The target was 3-hydroxyacyl-ACP dehydratase from Flavobacteriaceae.

Target sequence: MKIPITNLADLKKLLPHREPMMMVDSLLDFSEGKATVGFTILKDNLFVANNEFSETGLIEHMAQAAALYTGYKNYADNLPAKEGFIASIKTVSIQHLPKVNAYLKTEVAIVYELMHLTTVKLSIFNGNFEIANAEMNLMLNVS

Starting minibinder sequence: MKTIKELYREIKELVKKGNYTEARRKLAEIIRKAKPSSLEEILELIEMAREVMRLMYGGYRGV

Co-folded model of the target and the binder:
């Protein structure tokens, strides 16, 4: 599977998320410990109200961007997608809520990985403008 | 006025009946009506939405 990944069928192999709860639409770049994730905010998006994408939407988008990094890494190793959750948010800063039709590029940077815990930094850009960032602790459900 | 828990129960019944169109519409209604005022409330809303999706599609939730 070659980057960029922009078709829904390939994304569904990398993520367990399904419409209307998909908050990413492309994997634009990938390297060890880093990824760039794309997302166009559509009018019918679950977290859009009054032409604005909410704080809740931005946080879910960032969590899904991190999951897309992990999903691509695991797919390349023939590992199944696994359900995870947001264990905690260490920091979050939201400067601006983007509007319908905004094209977001989100940078994912792995800060720390140990067993079932991944600490990630996320930065959301609209054009050249950073509109939000976060540092999150994400956990995989163990089975 | 219905609570989020009551609306969530209604969604579960719609999913059991296979009425995913109405389940999705009601989920969107809940999200528009929920006005979380803290990070904790945001995370609770995310978790509720993820659980609804798990019920409808049997899929995994990402981190």
């Amino acid at each position: 599977m070659k980057i960029p990944i922009t078709n829904l069928a390939d994304l569904k192999k990398l993520l367990p998320h399904r419409e209307p709860m998909m908050m990413v639409d492309s994997l634009l770049d990938f390297s060890e410990g880093k990824a760039t994730v794309g997302f166009t905010i559509l009018k019918d998006n679950l977290f859009v109200a009054n032409n604005e994408f909410s704080e809740t939407g931005l946080i879910e988008h960032m969590a899904q961007a991190a999951a897309l990094y992990t999903g691509y890494k695991n797919y390349a190793d023939n590992l199944p997608a696994k359900e995870g959750f947001i264990a905690s948010i260490k920091t979050v800063s939201i400067q601006h809520l983007p509007k319908v039709n905004a094209y977001l590029k989100t940078e994912v940077a792995i800060v720390y990985e140990l067993m079932h815990l991944t600490t990630v930094k996320l930065s959301i850009f609209n054009g050249n403008f950073e509109i939000a960032n976060a540092e999150m602790n994400l956990m995989l459900n163990v089975s | 006025m219905k609570t989020i828990k009551e609306l969530y129960r209604e969604i579960k019944e719609l999913v059991k009946k296979g009425n995913y169109t109405e389940a999705r519409r009601k989920l969107a209604e809940i999200i528009r009506k929920a006005k979380p005022s803290s990070l904790e409330e945001i995370l609770e809303l995310i978790e509720m939405a993820r659980e609804v999706m798990r019920l409808m599609y049997g899929g995994y939730r990402g981190v």

All structures and outcomes described here were computed, and none was confirmed by experiment.

The first candidate carried p.Ile46Phe/p.Arg61Asp. Binder Ile46, in helix 3, rested against target Thr56, Ile59 and Glu60, while Arg61, in the terminal loop, grazed target Pro16. The pair was predicted to be highly unfavorable for binding, so the starting design remained the parent, the best design so far. Phe46 left Thr56 and reached target Ala63, Ile86 and Ile89, while Asp61 made only glancing contacts. Binder Leu39, Ile42 and Leu43 each lost a hydrophobic partner, suggesting that the ring crowded its neighbors.

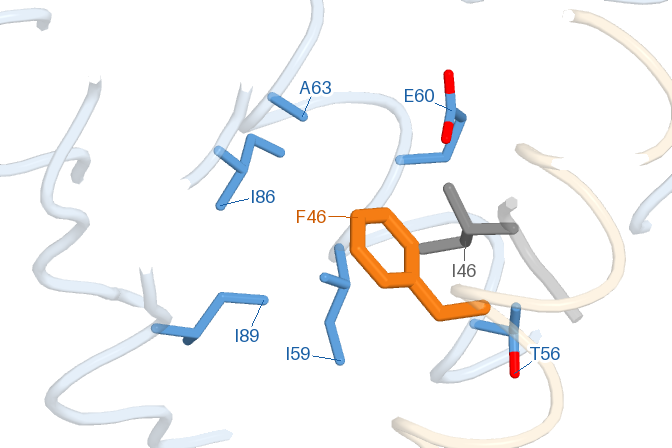
The p.Ile46Phe site near target Thr56, Ile59, Glu60 and Ile86, with the old side chain gray, the new one orange and target residues blue. These views use one predicted model apiece and draw its polar contacts as dashes; only those that persist from model to model count as bonds in the text.

In p.Leu27Gln/p.Ile46Tyr, the same isoleucine changed along with Leu27 in helix 2, which touched target Leu46. Relative to the parent, the modelled association weakened greatly. Gln27 kept its partner and Tyr46 hydrogen-bonded to target Glu60, but the binder shifted, rearranging the contacts of helix 2 and parting its Leu39 from target Ile89. An aromatic ring at position 46 again appeared hard to accommodate, although the polar Gln27 may have contributed.

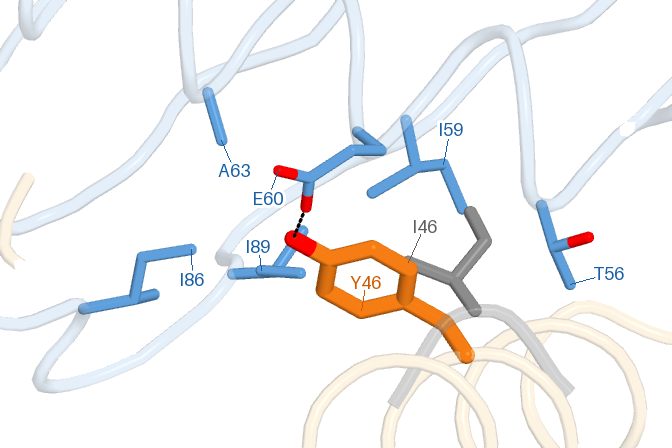
The p.Ile46Tyr site near target Thr56, Ile59 and Glu60, with the parent laid onto the new pose.

The mutations p.Leu39Val/p.Ala49Phe altered two residues of helix 3: Leu39, which met target Ile89, and Ala49, which met target Met21. This binder was a far weaker predicted hit than the parent. Val39 retained Ile89, and Phe49 added target Phe47 to its contact with Met21. With no partner lost, the contacts did not explain the decline, though the ring may have been too bulky.

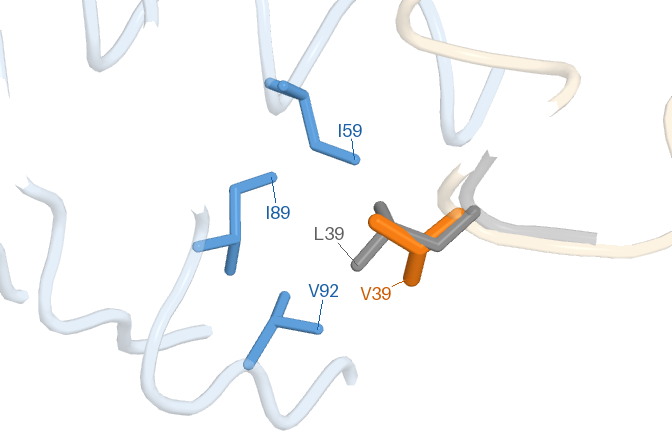
The p.Leu39Val site beside target Ile59, Ile89 and Val92.

Next came p.Leu43Tyr/p.Arg61Leu. In helix 3, Leu43 lay against target Ile86 and Ile89, whereas Arg61 only brushed target Pro16. The computed effect on binding was unfavorable. Leu61 reached target Glu83, but Tyr43 held only Ile86. A rigid ring with a polar tip probably fitted the paired isoleucines less well than leucine had.

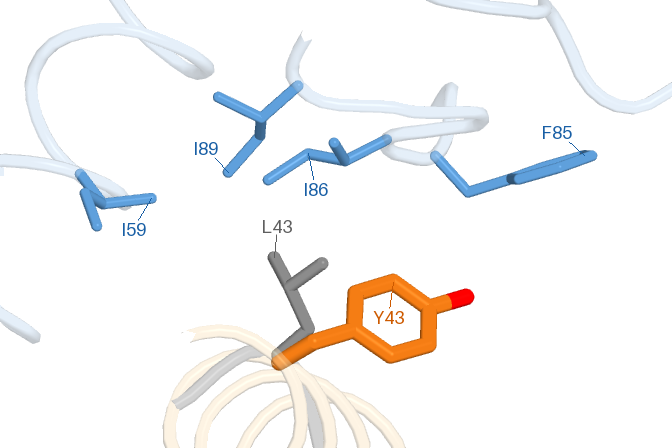
The p.Leu43Tyr site beside target Phe85, Ile86 and Ile89.

The candidate p.Leu39Phe/p.Leu43Val/p.Arg50Met replaced both leucines touching target Ile89, along with the helix 3 arginine that formed a salt bridge to target Glu60. Compared with the parent, it weakened the predicted association. Phe39 extended to target Ile59 and Val92, Val43 kept Ile86 and Ile89, and Met50 settled against target His17 and Met21. The extra nonpolar contact may not have repaid the loss of the salt bridge, though no mutation was tested alone.

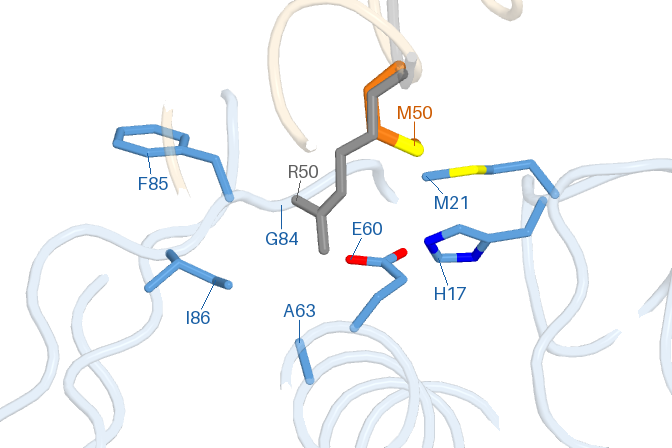
The p.Arg50Met site among target His17, Met21 and Glu60.

Two loop residues changed in p.Pro36Tyr/p.Arg61His: Pro36, just before helix 3, had skimmed target Thr56, and Arg61 had skimmed target Pro16. The resulting binder was a much weaker hit in the prediction. Tyr36 gained contact with target Glu55 and a hydrogen bond to Thr56, while His61 stayed peripheral. These gains did not account for the result; proline's rigidity may have helped to position helix 3.

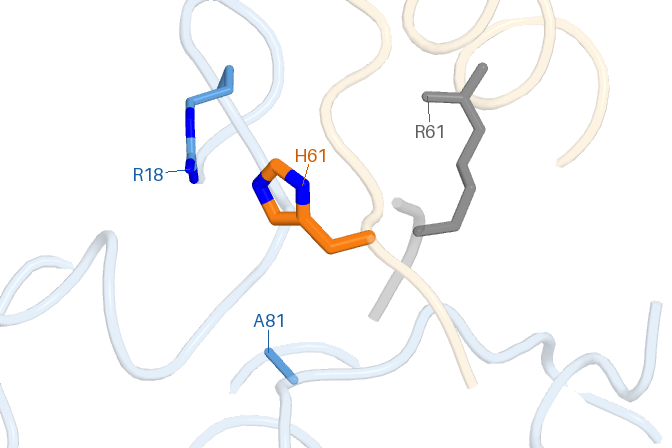
The p.Arg61His site near target Arg18 and Ala81, with the parent laid onto the new pose.

With p.Leu39Val/p.Ala49Val, the binder residues facing target Ile89 and Met21, respectively, both became valine. The change was predicted to be unfavorable, and both contacts persisted. This candidate differed from p.Leu39Val/p.Ala49Phe only at position 49 and suffered less, which suggested limited room beside Met21. The remaining penalty could have come from either valine.

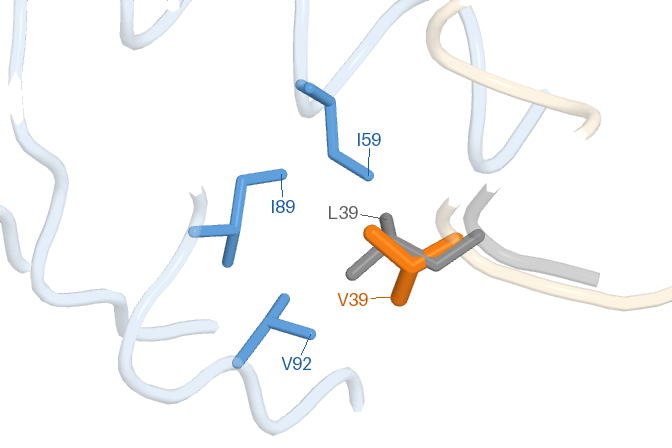
The p.Leu39Val site facing target Ile59, Ile89 and Val92.

The set p.Ala28Ser/p.Pro36Gly/p.Val63Thr involved the margins of the interface. Ala28 in helix 2 lightly touched target Leu46, Pro36 grazed target Thr56, and the terminal Val63 had no stable partner. Against the parent, the computed association fell sharply. The new residues made little or no contact, and binder Tyr57 lost its packing against target Arg18. Pro36 had again been removed, this time for flexible glycine, supporting a structural role without proving one.

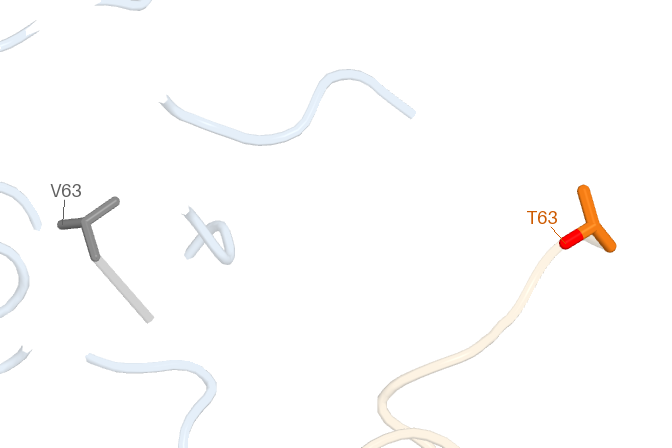
The p.Val63Thr site, with the parent laid onto the new pose and no target residue close enough to draw.

In p.Ala49Ser/p.Met53Val, the mutations lay one turn apart in helix 3. Ala49 touched target Met21, and Met53 covered target Arg18, Pro20 and Met21. This binder was a stronger predicted hit and became the parent. Ser49 and Val53 preserved those contacts, and binder Arg50 now also leaned on Met21. Serine kept position 49 small, and the shorter valine may have let the helix settle more snugly against the target loop, but their contributions could not be separated.

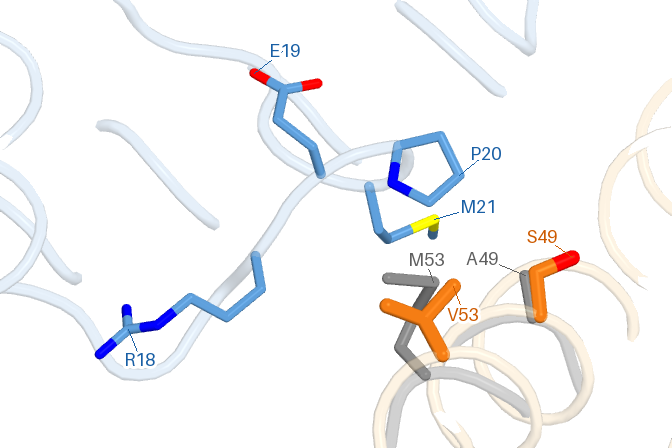
The p.Met53Val/p.Ala49Ser sites against target Arg18, Glu19, Pro20 and Met21.

The new parent received p.Leu27Met/p.Glu47Ala. Its Leu27 contacted target Leu46, and Glu47 in helix 3 just reached target Phe85. The pair had essentially no effect on predicted binding and was not retained. Met27 only brushed target Pro20 and Leu46, and Ala47 had no steady partner, so both positions appeared to allow some latitude.

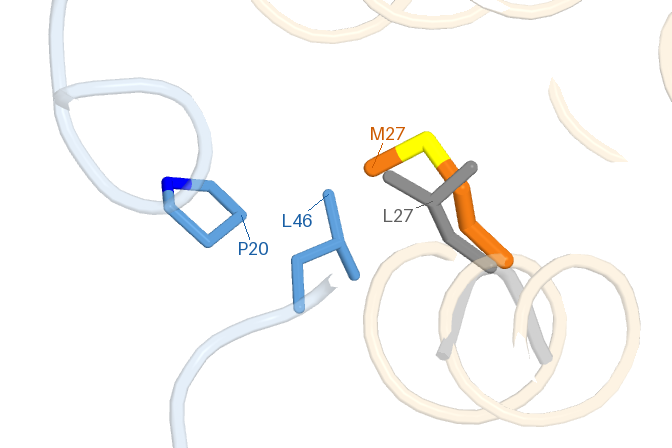
The p.Leu27Met site beside target Pro20 and Leu46.

The mutations p.Leu43Phe/p.Ile46Lys affected Leu43, against target Ile86 and Ile89, and Ile46, against target Thr56, Ile59 and Glu60. Relative to the parent, the predicted association was drastically weakened. The binder could not be placed reliably, so no new contacts could be assigned. Crowding by the ring and burial of the lysine charge near Ile59 were both plausible causes.

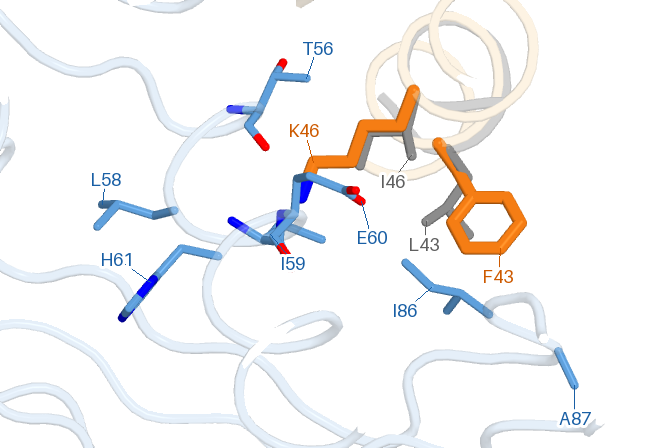
The p.Ile46Lys/p.Leu43Phe sites near target Thr56, Ile59, Glu60 and Ile86, with the variant laid onto the parent's pose.

The candidate p.Ala28Tyr/p.Leu39Ile/p.Tyr57His spanned both contacting helices. In the parent, Ala28 grazed target Leu46, Leu39 met target Ile89 and Val92, and Tyr57 lay against target Arg18. It emerged as a stronger computed hit and became the next parent. Tyr28 nestled against target Pro20 and Leu46 and hydrogen-bonded to the backbone of target Asp44. Ile39 kept both partners, while His57 kept Arg18 and restored a hydrogen bond to the target Glu19 backbone seen in the starting design. Filling the space at position 28 and satisfying exposed backbone groups may both have helped.

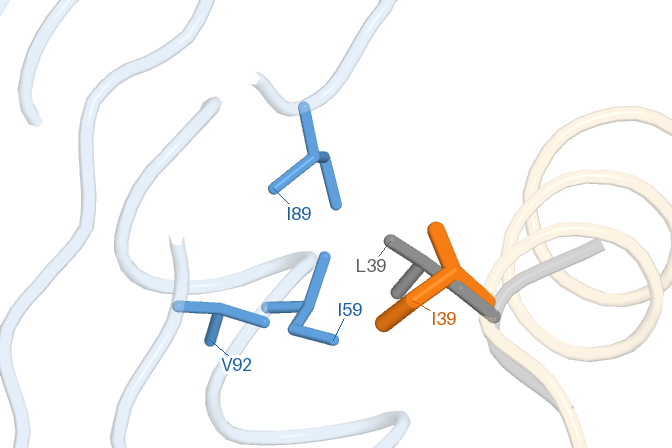
The p.Leu39Ile site beside target Ile59, Ile89 and Val92.

In p.Arg32Leu/p.Glu47Leu/p.Val63Ala, the outgoing Arg32 of helix 2 touched target Ala49, Glu47 skimmed target Phe85 and Ile86, and Val63 had no regular partner. No clear effect on binding was predicted, and the parent was kept. Leu32 maintained the contact with target Ala49, Leu47 and Ala63 made no lasting contact, and binder Arg50 picked up target His17. The charge at position 32 thus seemed dispensable.

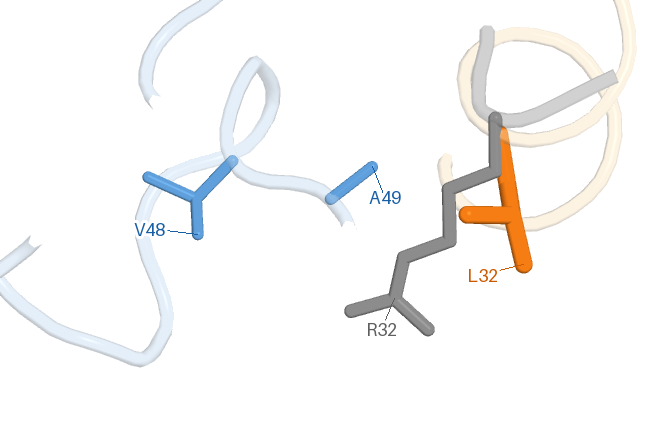
The p.Arg32Leu site beside target Val48 and Ala49.

The binder's tail was rewritten by p.Arg61Asp/p.Gly62Asn/p.Val63Asn. Of the original residues, only Arg61 reached the target, glancing off Glu83. The modelled association was about the same as the parent's, which stayed in place. None of the new residues engaged the target consistently. This tolerance suggested that the first candidate, which also carried p.Arg61Asp, had suffered mainly from Phe46.

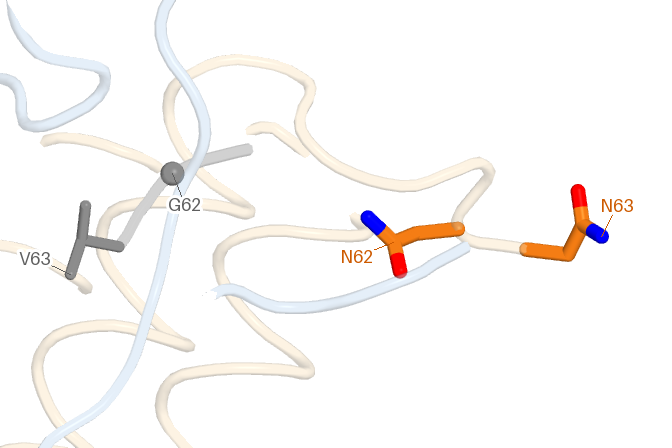
The p.Val63Asn/p.Gly62Asn sites, with the parent laid onto the new pose and no target residue close enough to draw.

With p.Glu47Asp/p.Arg54Lys/p.Arg61Phe, the changes fell on Glu47, at the fringe of target Phe85 and Ile86; Arg54, which formed a salt bridge from helix 3 to target Glu83; and Arg61, which grazed that glutamate. This binder was a comparable predicted hit and did not replace the parent. Lys54 preserved the salt bridge, suggesting that either basic residue would serve. Asp47 had no stable contact, and Phe61 met target Pro16 and Glu83 without evident net benefit.

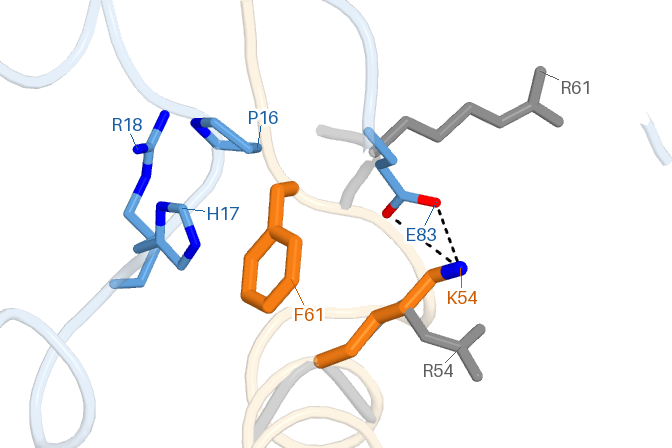
The p.Arg61Phe/p.Arg54Lys sites near target Pro16, Arg18 and Glu83, with the parent laid onto the new pose.

The combination p.Tyr28Leu/p.Ile42Val/p.Arg54Ala replaced Tyr28, which engaged target Pro20, Leu46 and the Asp44 backbone; Ile42, which rested on target Thr56 and Ile59; and Arg54, the partner of target Glu83. It was computed to be unfavorable for binding. Val42 kept its contacts, but Leu28 retained only Leu46, and Ala54 could not form the salt bridge. The lost polar interactions and reduced packing probably contributed, in unknown proportions.

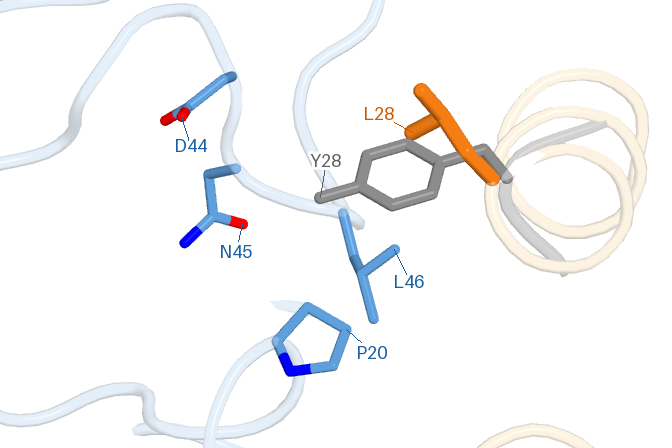
The p.Tyr28Leu site near target Pro20, Asp44 and Leu46.

In p.Leu27Val/p.Ile39Leu/p.Leu43Gln, the original Leu27 touched target Leu46, Ile39 touched target Ile89 and Val92, and Leu43 touched target Ile86 and Ile89. Relative to the parent, the mutations weakened the predicted association. All these contacts survived, and Gln43 added a hydrogen bond to the Ile86 backbone. That bond may not have offset the cost of placing an amide against hydrophobic side chains, although the other two mutations could have shared responsibility.

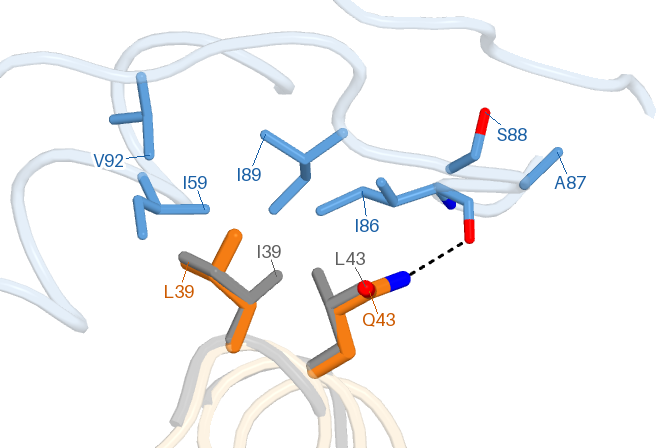
The p.Leu43Gln/p.Ile39Leu sites beside target Ile86, Ile89 and Val92.

The best design was therefore the last parent, carrying p.Ala28Tyr/p.Leu39Ile/p.Ala49Ser/p.Met53Val/p.Tyr57His. Its interface was modelled with confidence, and it was predicted to bind better than the starting design.

Final minibinder sequence: MKTIKELYREIKELVKKGNYTEARRKLYEIIRKAKPSSIEEILELIEMSREVVRLMHGGYRGV

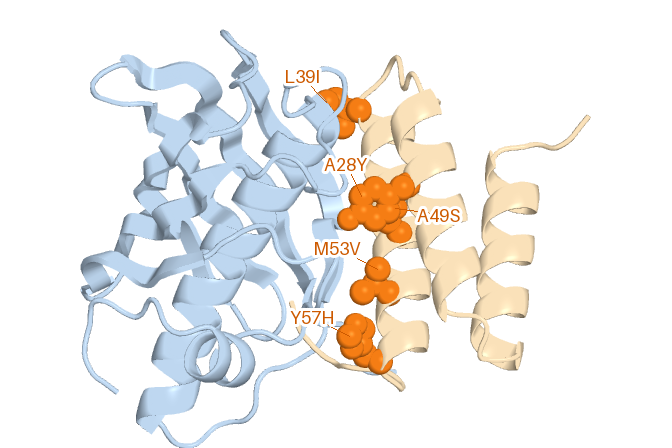
The final complex, with the target pale blue, the binder pale orange and side chains that differ from the start shown as orange spheres.

Overall, the predictions favored aliphatic side chains along helix 3, with binder Ile39, Ile42, Leu43 and Ile46 covering target Thr56, Ile59, Ile86, Ile89 and Val92. Beside target Pro20 and Met21, they favored the compact Ser49 and Val53. On helix 2, binder Leu27 and Ile31 supplied nonpolar contact around target Leu46, where Tyr28 found room for a ring and a hydrogen bond to the target Asp44 backbone. The preferred polar arrangement placed binder Arg50 opposite target Glu60, arginine or lysine at 54 opposite target Glu83, and His57 by the target Glu19 backbone.

Binder positions 32, 47 and 61 to 63 appeared tolerant. The predictions argued against aromatic or polar residues at 43 and 46, bulk at 49, replacement of Pro36 and removal of either salt bridge, though each was tested only alongside other mutations. Added contacts often accompanied weaker predicted binding, so the fit of a side chain seemed to matter more than its reach.